Nanobody mutations at the surface of a Thermoprotei methyltransferase-domain protein

The surface this nanobody covers combines loops, strands and a short stretch of helix, with aromatic side chains lying close to acidic ones. It belongs to the target, a methyltransferase small domain-containing protein from Thermoprotei. All structures and binding changes described here are computed predictions, not laboratory observations.

Target sequence: MNEIILSIDDLKIKFCKQVYQPSDDSYLLYDTVKQLKLKGKIAEVGSGTGLITLMLAHNNLVIASDLNIMAAKCTLENLKNNNLDDNVDVLCCDNLTPIRDGEIFDYIVFNPPYIPTKTINEEDISWSGGKEGIEVTINFLKESIKRLKQSGRIVCVLSSIMNLKALTKYIEELGYKTKILTKKNFFFETLYVVIIEKPSI

Starting nanobody sequence: EVQLVESGGRLVRTGGSLRLSCAASGSTFRISSMGWFRQAPGKEREVVALIDLNRPLTWHADFVKGRFTISRDNAKNTVYLQMNSLKPEDTAVYYCAAEFLRSDRLYWGQGTQVTVSS

Folding the sequences together gives this model.
């Protein structure tokens, strides 16, 4: 068996070489985001195989980005194979850096690498979160708020293996609050899907 | 379907070393994590070590820390337990287990007997 194709809902998603296979974090995010029934202009950072992007593309204009060129190609191939590429722009870039600052996105979705590491390197890019597991997520937040509408929201995965106390404090310092949508326990960790948004005035 | 086949259990003397193997076959892309459990006669099954198949996460029970090491070879779909400084209380049937993606169900191997003699 040389090729793995995931069937989920009405989607068929090919797993690609050198691209993070959907795992517990991916599926928790998928199920949570599906229930939110998001509408608007949406970015997904770290699209990987495109699992989340493809689900969102049915009803939304989507920008999908990945730092890994193999992941960006995989996302695009899966979009084409499912006839969903008309609604999606796929970028190989760091976070959303090619997108001008401004109130652009209604939602930004991210499944971060969050394993605590001293450094981030090519071998580790799909799961290395940097210091205390939060460095990559902090960098994502800095870039995302520049492009998020005032009423916009960030939906992302967090793990109990990250320094969640420090991350939550940083989010509050940015002027945002964190709300847990879904929580699930696994062998190594508790995974959360959270919404990050401005508090009500 | 997934099958788990353990091997490597045998009789060893106190202070000795042993390496257990668990080969997974079938729809192995559905497995997120694997582990080693053990059950001594008259005791409940207990977790020994766990490994994530995609990320560099491992866990070892306190009673084996410094003596046992879990590892994996994804090319062979195989997980290992390196057991050093064996003690008579390590005598048990050792089971391989797998945690499935999108499932609460565990899959179990048939077990392999480890016996540590004085």
């Amino acid at each position: 068996m040389n090729e793995i194709i995931l069937s989920i809902d009405d989607l068929k998603i090919k797993f690609c070489k050198q691209v993070y296979q959907p795992s517990d974090d991916s599926y928790l995010l998928y199920d949570t985001v599906k229930q939110l029934k998001l509408k608007g202009k949406i970015a997904e950072v770290g699209s990987g195989t495109g699992l989340i992007t493809l689900m969102l593309a049915h009803n939304n204009l989507v920008i999908a980005s990945d730092l890994n060129i193999m992941a960006a190609k995989c996302t695009l191939e899966n979009l084409k194979n499912n006839n969903l590429d008309d609604n999606v722009d796929v970028l190989c870039c760091d976070n959303l850096t090619p997108i001008r600052d401004g109130e652009i996105f209604d939602y930004i979705v991210f499944n971060p690498p969050y394993i605590p590491t001293k450094t981030i390197n090519e071998e580790d890019i799909s799961w290395s979160g940097g210091k205390e597991g939060i460095e990559v997520t902090i960098n994502f937040l800095k870039e995302s708020i520049k492009r998020l509408k005032q009423s916009g929201r960030i939906v992302c995965v967090l793990s109990s293996i990250m320094n969640l106390k420090a991350l939550t404090k940083y989010i509050e310092e940015l002027g945002y609050k964190t709300k847990i949508l879904t929580k699930k326990n696994f062998f190594f960790e508790t995974l959360y899907v959270v919404i990050i948004e401005k508090p009500s005035i | 379907e997934v099958q788990l086949v353990e091997s490597g259990g045998r009789l060893v003397r106190t202070g000795g070393s042993l390496r257990l193997s668990c080969a997974a076959s079938g729809s192995t892309f559905r497995i997120s994590s694997m582990g080693w459990f053990r059950q001594a006669p008259g005791k409940e099954r207990e977790v020994v070590a766990l490994i994530d198949l995609n990320r560099p996460l491992t866990w070892h029970a306190d009673f084996v820390k410094g003596r046992f090491t879990i590892s994996r070879d994804n090319a062979k779909n195989t997980v290992y337990l390196q057991m050093n400084s064996l003690k008579p209380e390590d005598t048990a049937v050792y089971y391989c287990a797998a945690e499935f993606l999108r499932s609460d169900r565990l899959y179990w191997g048939q077990g392999t007997q480890v016996t540590v003699s004085s």

Numbering runs sequentially along each chain and follows no antibody scheme. Mutations are always in the binder, whose recognition loops are CDR1, CDR2 and CDR3. Each variant is made from and compared with the parent, the best design so far, and is set aside unless it becomes the new parent.

Variant 1. In CDR2, L57 rests against target I115 and F188. Does L57->F do anything to binding at all? Prediction: Yes, it weakens it. The ring keeps those partners and reaches target I161, but binder F29 loses target I4 and binder R55 loses target W127. In this parent, accommodating the larger side chain may cost more elsewhere than it gains locally.

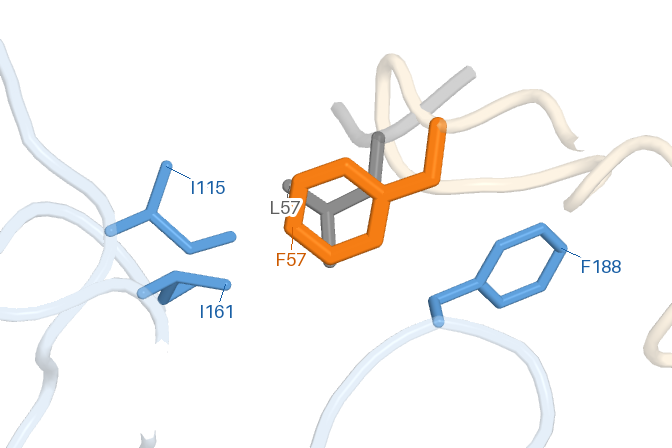
L57->F is shown with the old side chain in gray, the new one in orange, and target I115, I161 and F188 in blue. These views use one predicted model apiece and draw its polar contacts as dashes; the text goes by what most predictions agree on, which may be fewer bonds.

Variant 2. Binder I51, in CDR2, only grazes target F188. Does the I51->M variant bind more tightly than the parent? Prediction: No, less tightly. Methionine makes the same marginal contact, so the interface offers no explanation. The branched isoleucine may support the loop better.

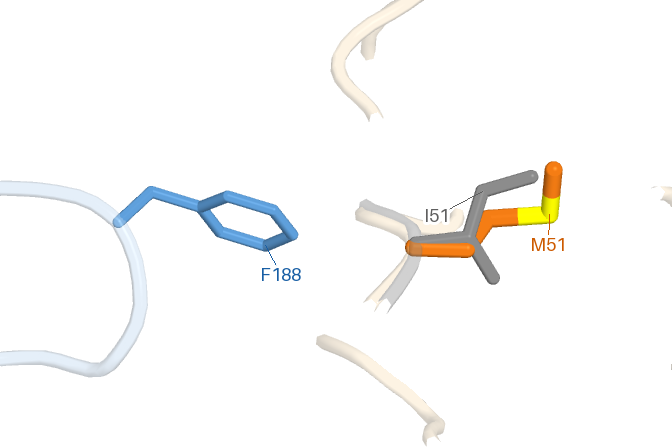
I51->M is shown beside target F188.

Variant 3. Binder W59 in CDR2 lies against target F188, while L101 in CDR3 meets target S23, D24 and Y27. Are W59->Y and L101->I together expected to strengthen, weaken or preserve binding? Prediction: They strengthen it, by this estimate, and the variant becomes the parent. Y59 keeps target F188, and I101 keeps target S23 and Y27. Target D24 now hydrogen bonds to the backbone of binder R102 instead of to binder S32, and is no longer close to the like charge of binder E99. Binder F29 loses target I4. Better surroundings for the target's aspartate may explain the gain, though neither mutation can be credited alone.

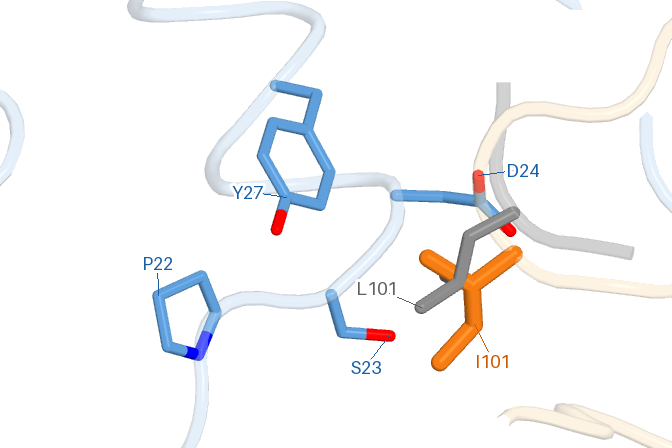
L101->I is shown with target P22, S23, D24 and Y27.

Variant 4. In CDR2, R55 forms a salt bridge with target E189, hydrogen bonds to target Y114 and leans on target I115 and W127. In CDR3, E99 touches target F186 and F187 and hydrogen bonds to the latter's backbone. Do R55->Q and E99->G affect binding? Prediction: Yes, they weaken it greatly. The binder can no longer be placed reliably on the target. Removing the arginine's charge and the glutamate's whole side chain probably strips away important anchors, but their shares cannot be separated.

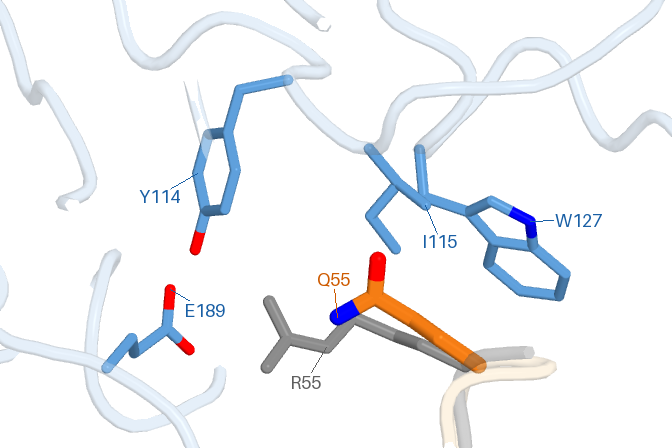
R55->Q is shown with the variant laid onto the parent's pose, near target Y114, I115, W127 and E189.

Variant 5. Binder D52, in CDR2, sits against target F188. Does the D52->W variant hold the target more tightly than the parent does? Prediction: No, far less tightly. No dependable bound arrangement emerges, so there are no new contacts to read. Tryptophan may be too bulky here, or the loop may need aspartate's polar group.

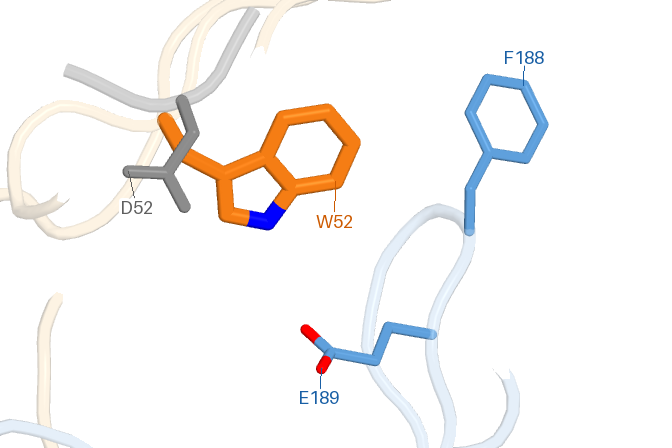
D52->W is shown with target F188 and E189.

Variant 6. In CDR1, S33 nestles against target F187 and F188. What is the best estimate for S33->A: stronger, weaker or unchanged binding? Prediction: Weaker. Alanine still touches both rings, while binder E99 again comes close to the like charge of target D24. The serine hydroxyl may help organize nearby polar groups, even though its target neighbours are hydrophobic.

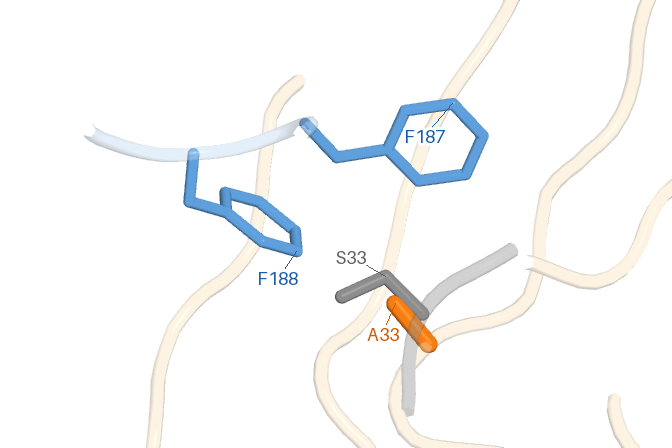
S33->A is shown with target F187 and F188.

Variant 7. Binder L53, in CDR2, has no lasting contact with the target. Does L53->F make any difference to binding? Prediction: Yes, it strengthens it, and the mutation is carried forward. Phenylalanine finds no consistent partner on the target either, so contacts do not explain the gain. An indirect effect on loop shape is possible.

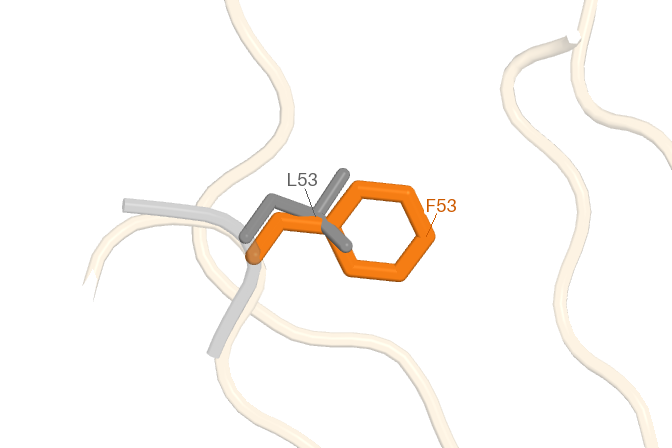
L53->F is shown, with no target residue near enough to draw.

Variant 8. In CDR3, R102 lies along target Y27, and its backbone hydrogen bonds to target D24. Does the R102->D variant bind more tightly than the parent? Prediction: No, about as tightly, so the parent keeps arginine. Both interactions survive the charge reversal. This suggests that, in this parent, the position contributes more through its backbone and placement than through its charge.

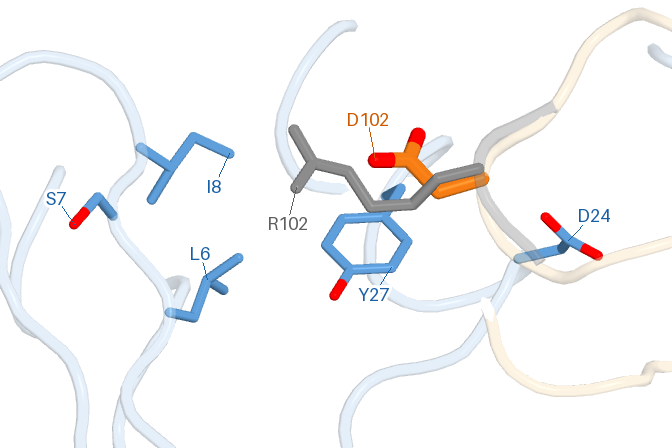
R102->D is shown with target L6, S7, I8, D24 and Y27.

Variant 9. In CDR2, D52 contacts target F188, which binder Y59 now only brushes. Should D52->M with Y59->S strengthen, weaken or preserve binding? Prediction: The pair weakens it. Methionine maintains the contact and serine stays at its fringe, while binder R55 gains a hydrogen bond to target Y20 and a salt bridge with target D25. These additions do not explain a decline. The cost may lie within CDR2 itself and could come from either mutation.

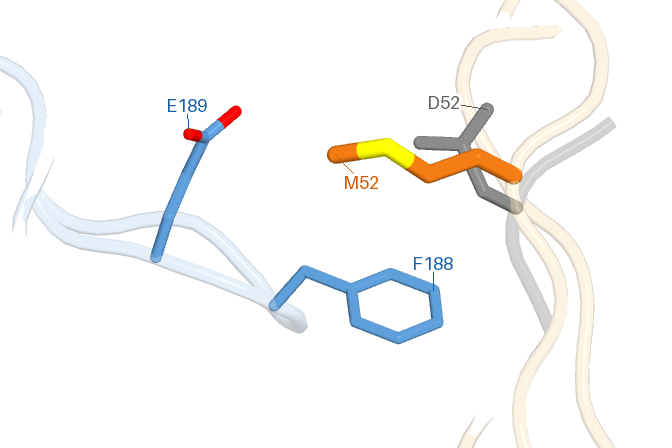
D52->M is shown with target F188 and E189.

Variant 10. Binder Y59 skims target F188, and binder I101 rests on target S23 and Y27. Does restoring the starting residues, through Y59->W and I101->L, change binding? Prediction: Yes, it weakens it. Tryptophan meets target F188 more fully, but leucine trades target Y27 for D24, and the backbone of binder R102 loses its hydrogen bond to that aspartate. This mirrors variant 3 and suggests that the bond matters, although the mutations again come as a pair.

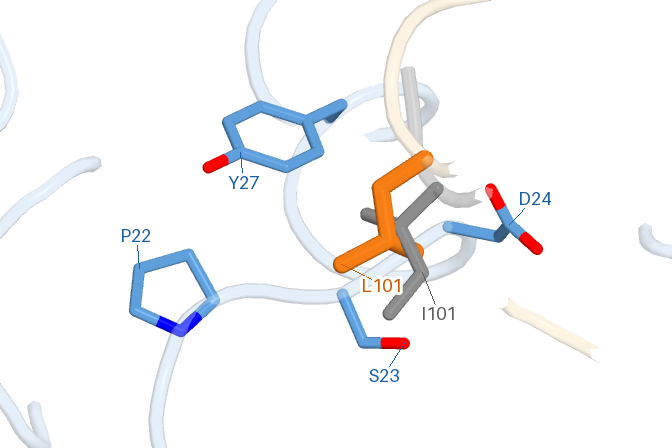
I101->L is shown with target P22, S23, D24 and Y27.

Variant 11. Binder L57 still touches target I115 and F188, in a parent that now carries F53, Y59 and I101. Does the L57->F variant bind more tightly than this parent? Prediction: Yes, more tightly, and it becomes the new parent. The ring settles against target I161 and F188. Binder R102 gains contact with target I8 and a salt bridge with target D31, and the backbone of binder S103 hydrogen bonds to target K184, while binder P56 loses target W127. The same mutation is unfavorable in variant 1, so the intervening changes probably let the interface accommodate the ring.

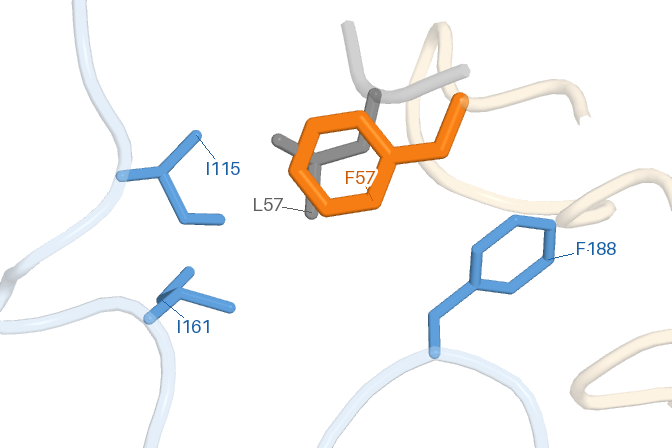
L57->F is shown with target I115, I161 and F188.

Variant 12. Binder F57 spans target I161 and F188. Is F57->P likely to strengthen, weaken or preserve binding? Prediction: It weakens it, by this estimate. Proline keeps only target F188, and the CDR3 contacts gained in variant 11 disappear. Binder R30 and P56 pick up target Q21 and W127, respectively, apparently without compensating. Proline's short reach and constrained backbone could both contribute.

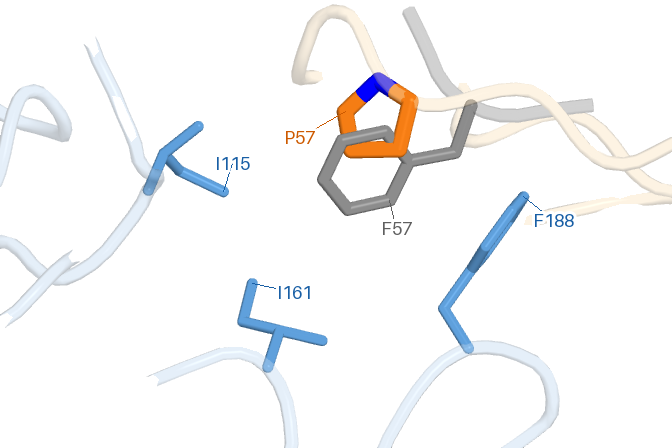
F57->P is shown with target I115, I161 and F188.

Variant 13. Binder D52 remains against target F188. Does D52->I have any effect on binding? Prediction: Yes, it weakens it sharply. Isoleucine hardly reaches the ring, and the binder shifts. Binder N54 gains hydrogen bonds to target Y20 and S23, but binder S33, I101 and R102 lose contact with target F187, D24 and I8, respectively. Taken with the tryptophan and methionine variants, this suggests that a small polar residue suits the position better than a hydrophobic one.

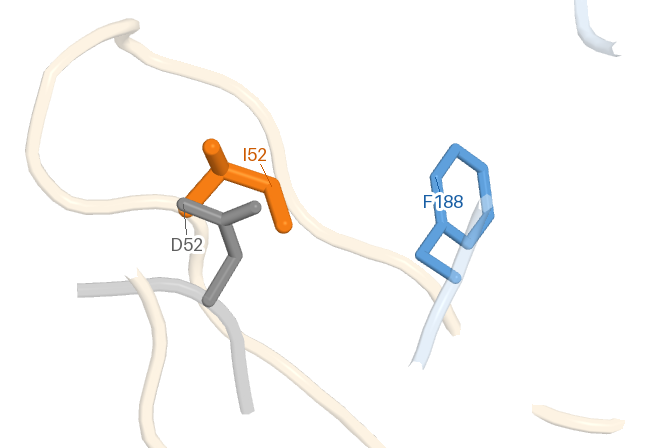
D52->I is shown beside target F188.

Variant 14. In CDR1, F29 now lies against target L6 and Y27. Does the F29->Y variant bind more tightly than the parent? Prediction: No, about as tightly, and phenylalanine stays. Tyrosine has the same partners, so the shared ring probably supplies the contact while the hydroxyl adds little.

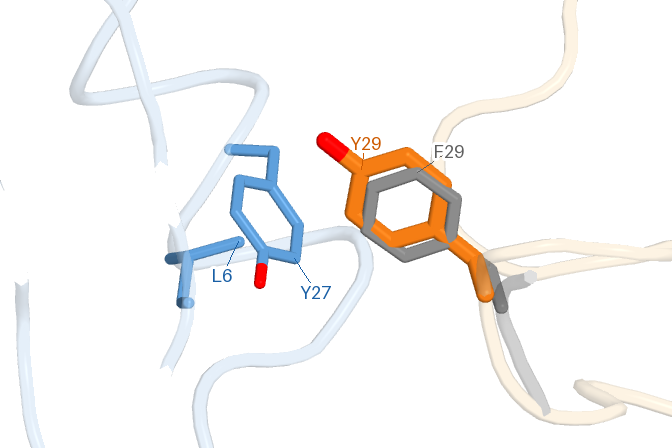
F29->Y is shown with target L6 and Y27.

Variant 15. Binder S33 adjoins target F187 and F188, while binder I51 scarcely meets the latter. Would S33->D with I51->V strengthen, weaken or preserve binding? Prediction: They weaken it greatly. Both positions keep their contacts, but binder E99 loses target F186. A negative charge is costly to bury beside aromatic rings, which makes aspartate a plausible cause. Valine may also contribute, given that position's sensitivity in variant 2.

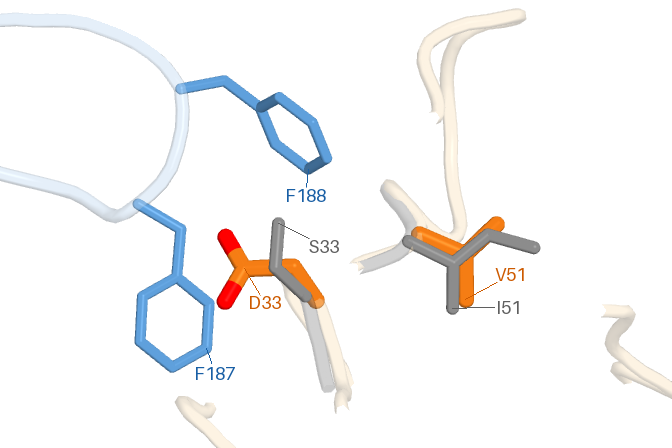
S33->D and I51->V are shown with target F187 and F188.

Variant 16. The parent retains S33 against target F187 and F188. Does S33->N alter binding at all? Prediction: Not really, it is roughly neutral, and serine stays. Asparagine touches the same rings. Alongside the alanine and aspartate variants, this points to a preference for a compact side chain that is polar but uncharged.

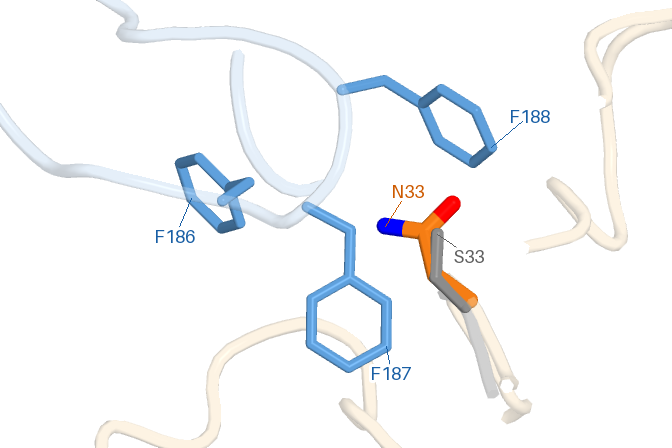
S33->N is shown with target F186, F187 and F188.

Variant 17. In CDR3, S103 hydrogen bonds through its backbone to target K184. Does S103->M give tighter binding than the parent has? Prediction: No, much the same, so it is not adopted. The bond persists with methionine, probably because it makes no use of the side chain.

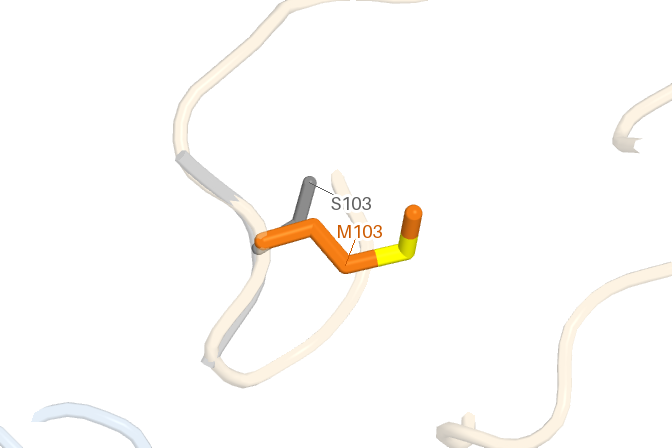
S103->M is shown, with no target residue close enough to draw.

Variant 18. Binder F57 contacts target I161 and F188, while binder E99 lies against target F186 and F187 and hydrogen bonds to the latter's backbone. What is the best estimate for F57->A with E99->I: stronger, weaker or preserved binding? Prediction: Far weaker. Alanine only grazes target I115 and F188, and isoleucine keeps target F187 without the hydrogen bond. The binder shifts, its F29 finding target I4 and Q21 and its N54 finding target S23. Meanwhile binder R30 loses its bonds to target Q21 and P22, and binder S33 loses target F187. Either mutation, or both, may loosen the hold on the target's aromatic loop.

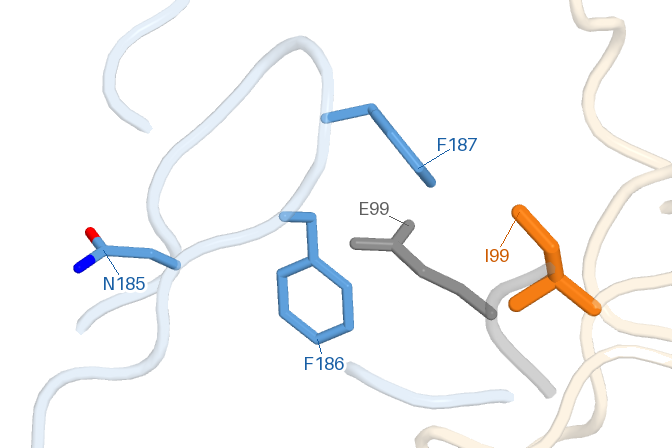
E99->I is shown with target N185, F186 and F187.

The best design overall is variant 11, which carries L53->F, L57->F, W59->Y and L101->I. It is predicted to bind far better than the starting nanobody, with moderate confidence in the modelled interface.

Final sequence: EVQLVESGGRLVRTGGSLRLSCAASGSTFRISSMGWFRQAPGKEREVVALIDFNRPFTYHADFVKGRFTISRDNAKNTVYLQMNSLKPEDTAVYYCAAEFIRSDRLYWGQGTQVTVSS

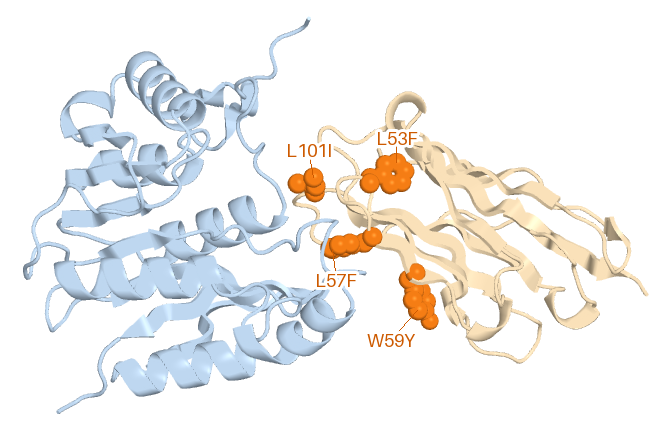
The whole final complex is shown with the target in pale blue, the binder in pale orange, and the side chains that differ from the start as orange spheres.

The predictions favor a binder that surrounds target F187 and F188. Binder S33 and L50 touch both rings, F37, E99 and L106 meet the first, and D52 and F57 meet the second. Here the favored side chains are serine or asparagine at binder position 33, aspartate at 52 and, once F53, Y59 and I101 are present, phenylalanine at 57. Binder E99, bonded to the target's backbone, and R55, paired with target E189, look worth keeping, although neither is tested alone.

Along the target's helix, around D24, Y27 and D31, the predictions favor binder I101, tested only together with Y59, and a backbone hydrogen bond from binder R102. Phenylalanine and tyrosine serve about equally at binder position 29, and positions 102 and 103 tolerate the replacements tried. Binder I51 and F53 are preferred despite having little or no target contact.

The predictions argue against hydrophobic replacements at binder position 52, proline at 57, alanine at 33 and probably a negative charge there too. Even beside this target's aromatic rings, they favor keeping the binder's well-placed polar side chains.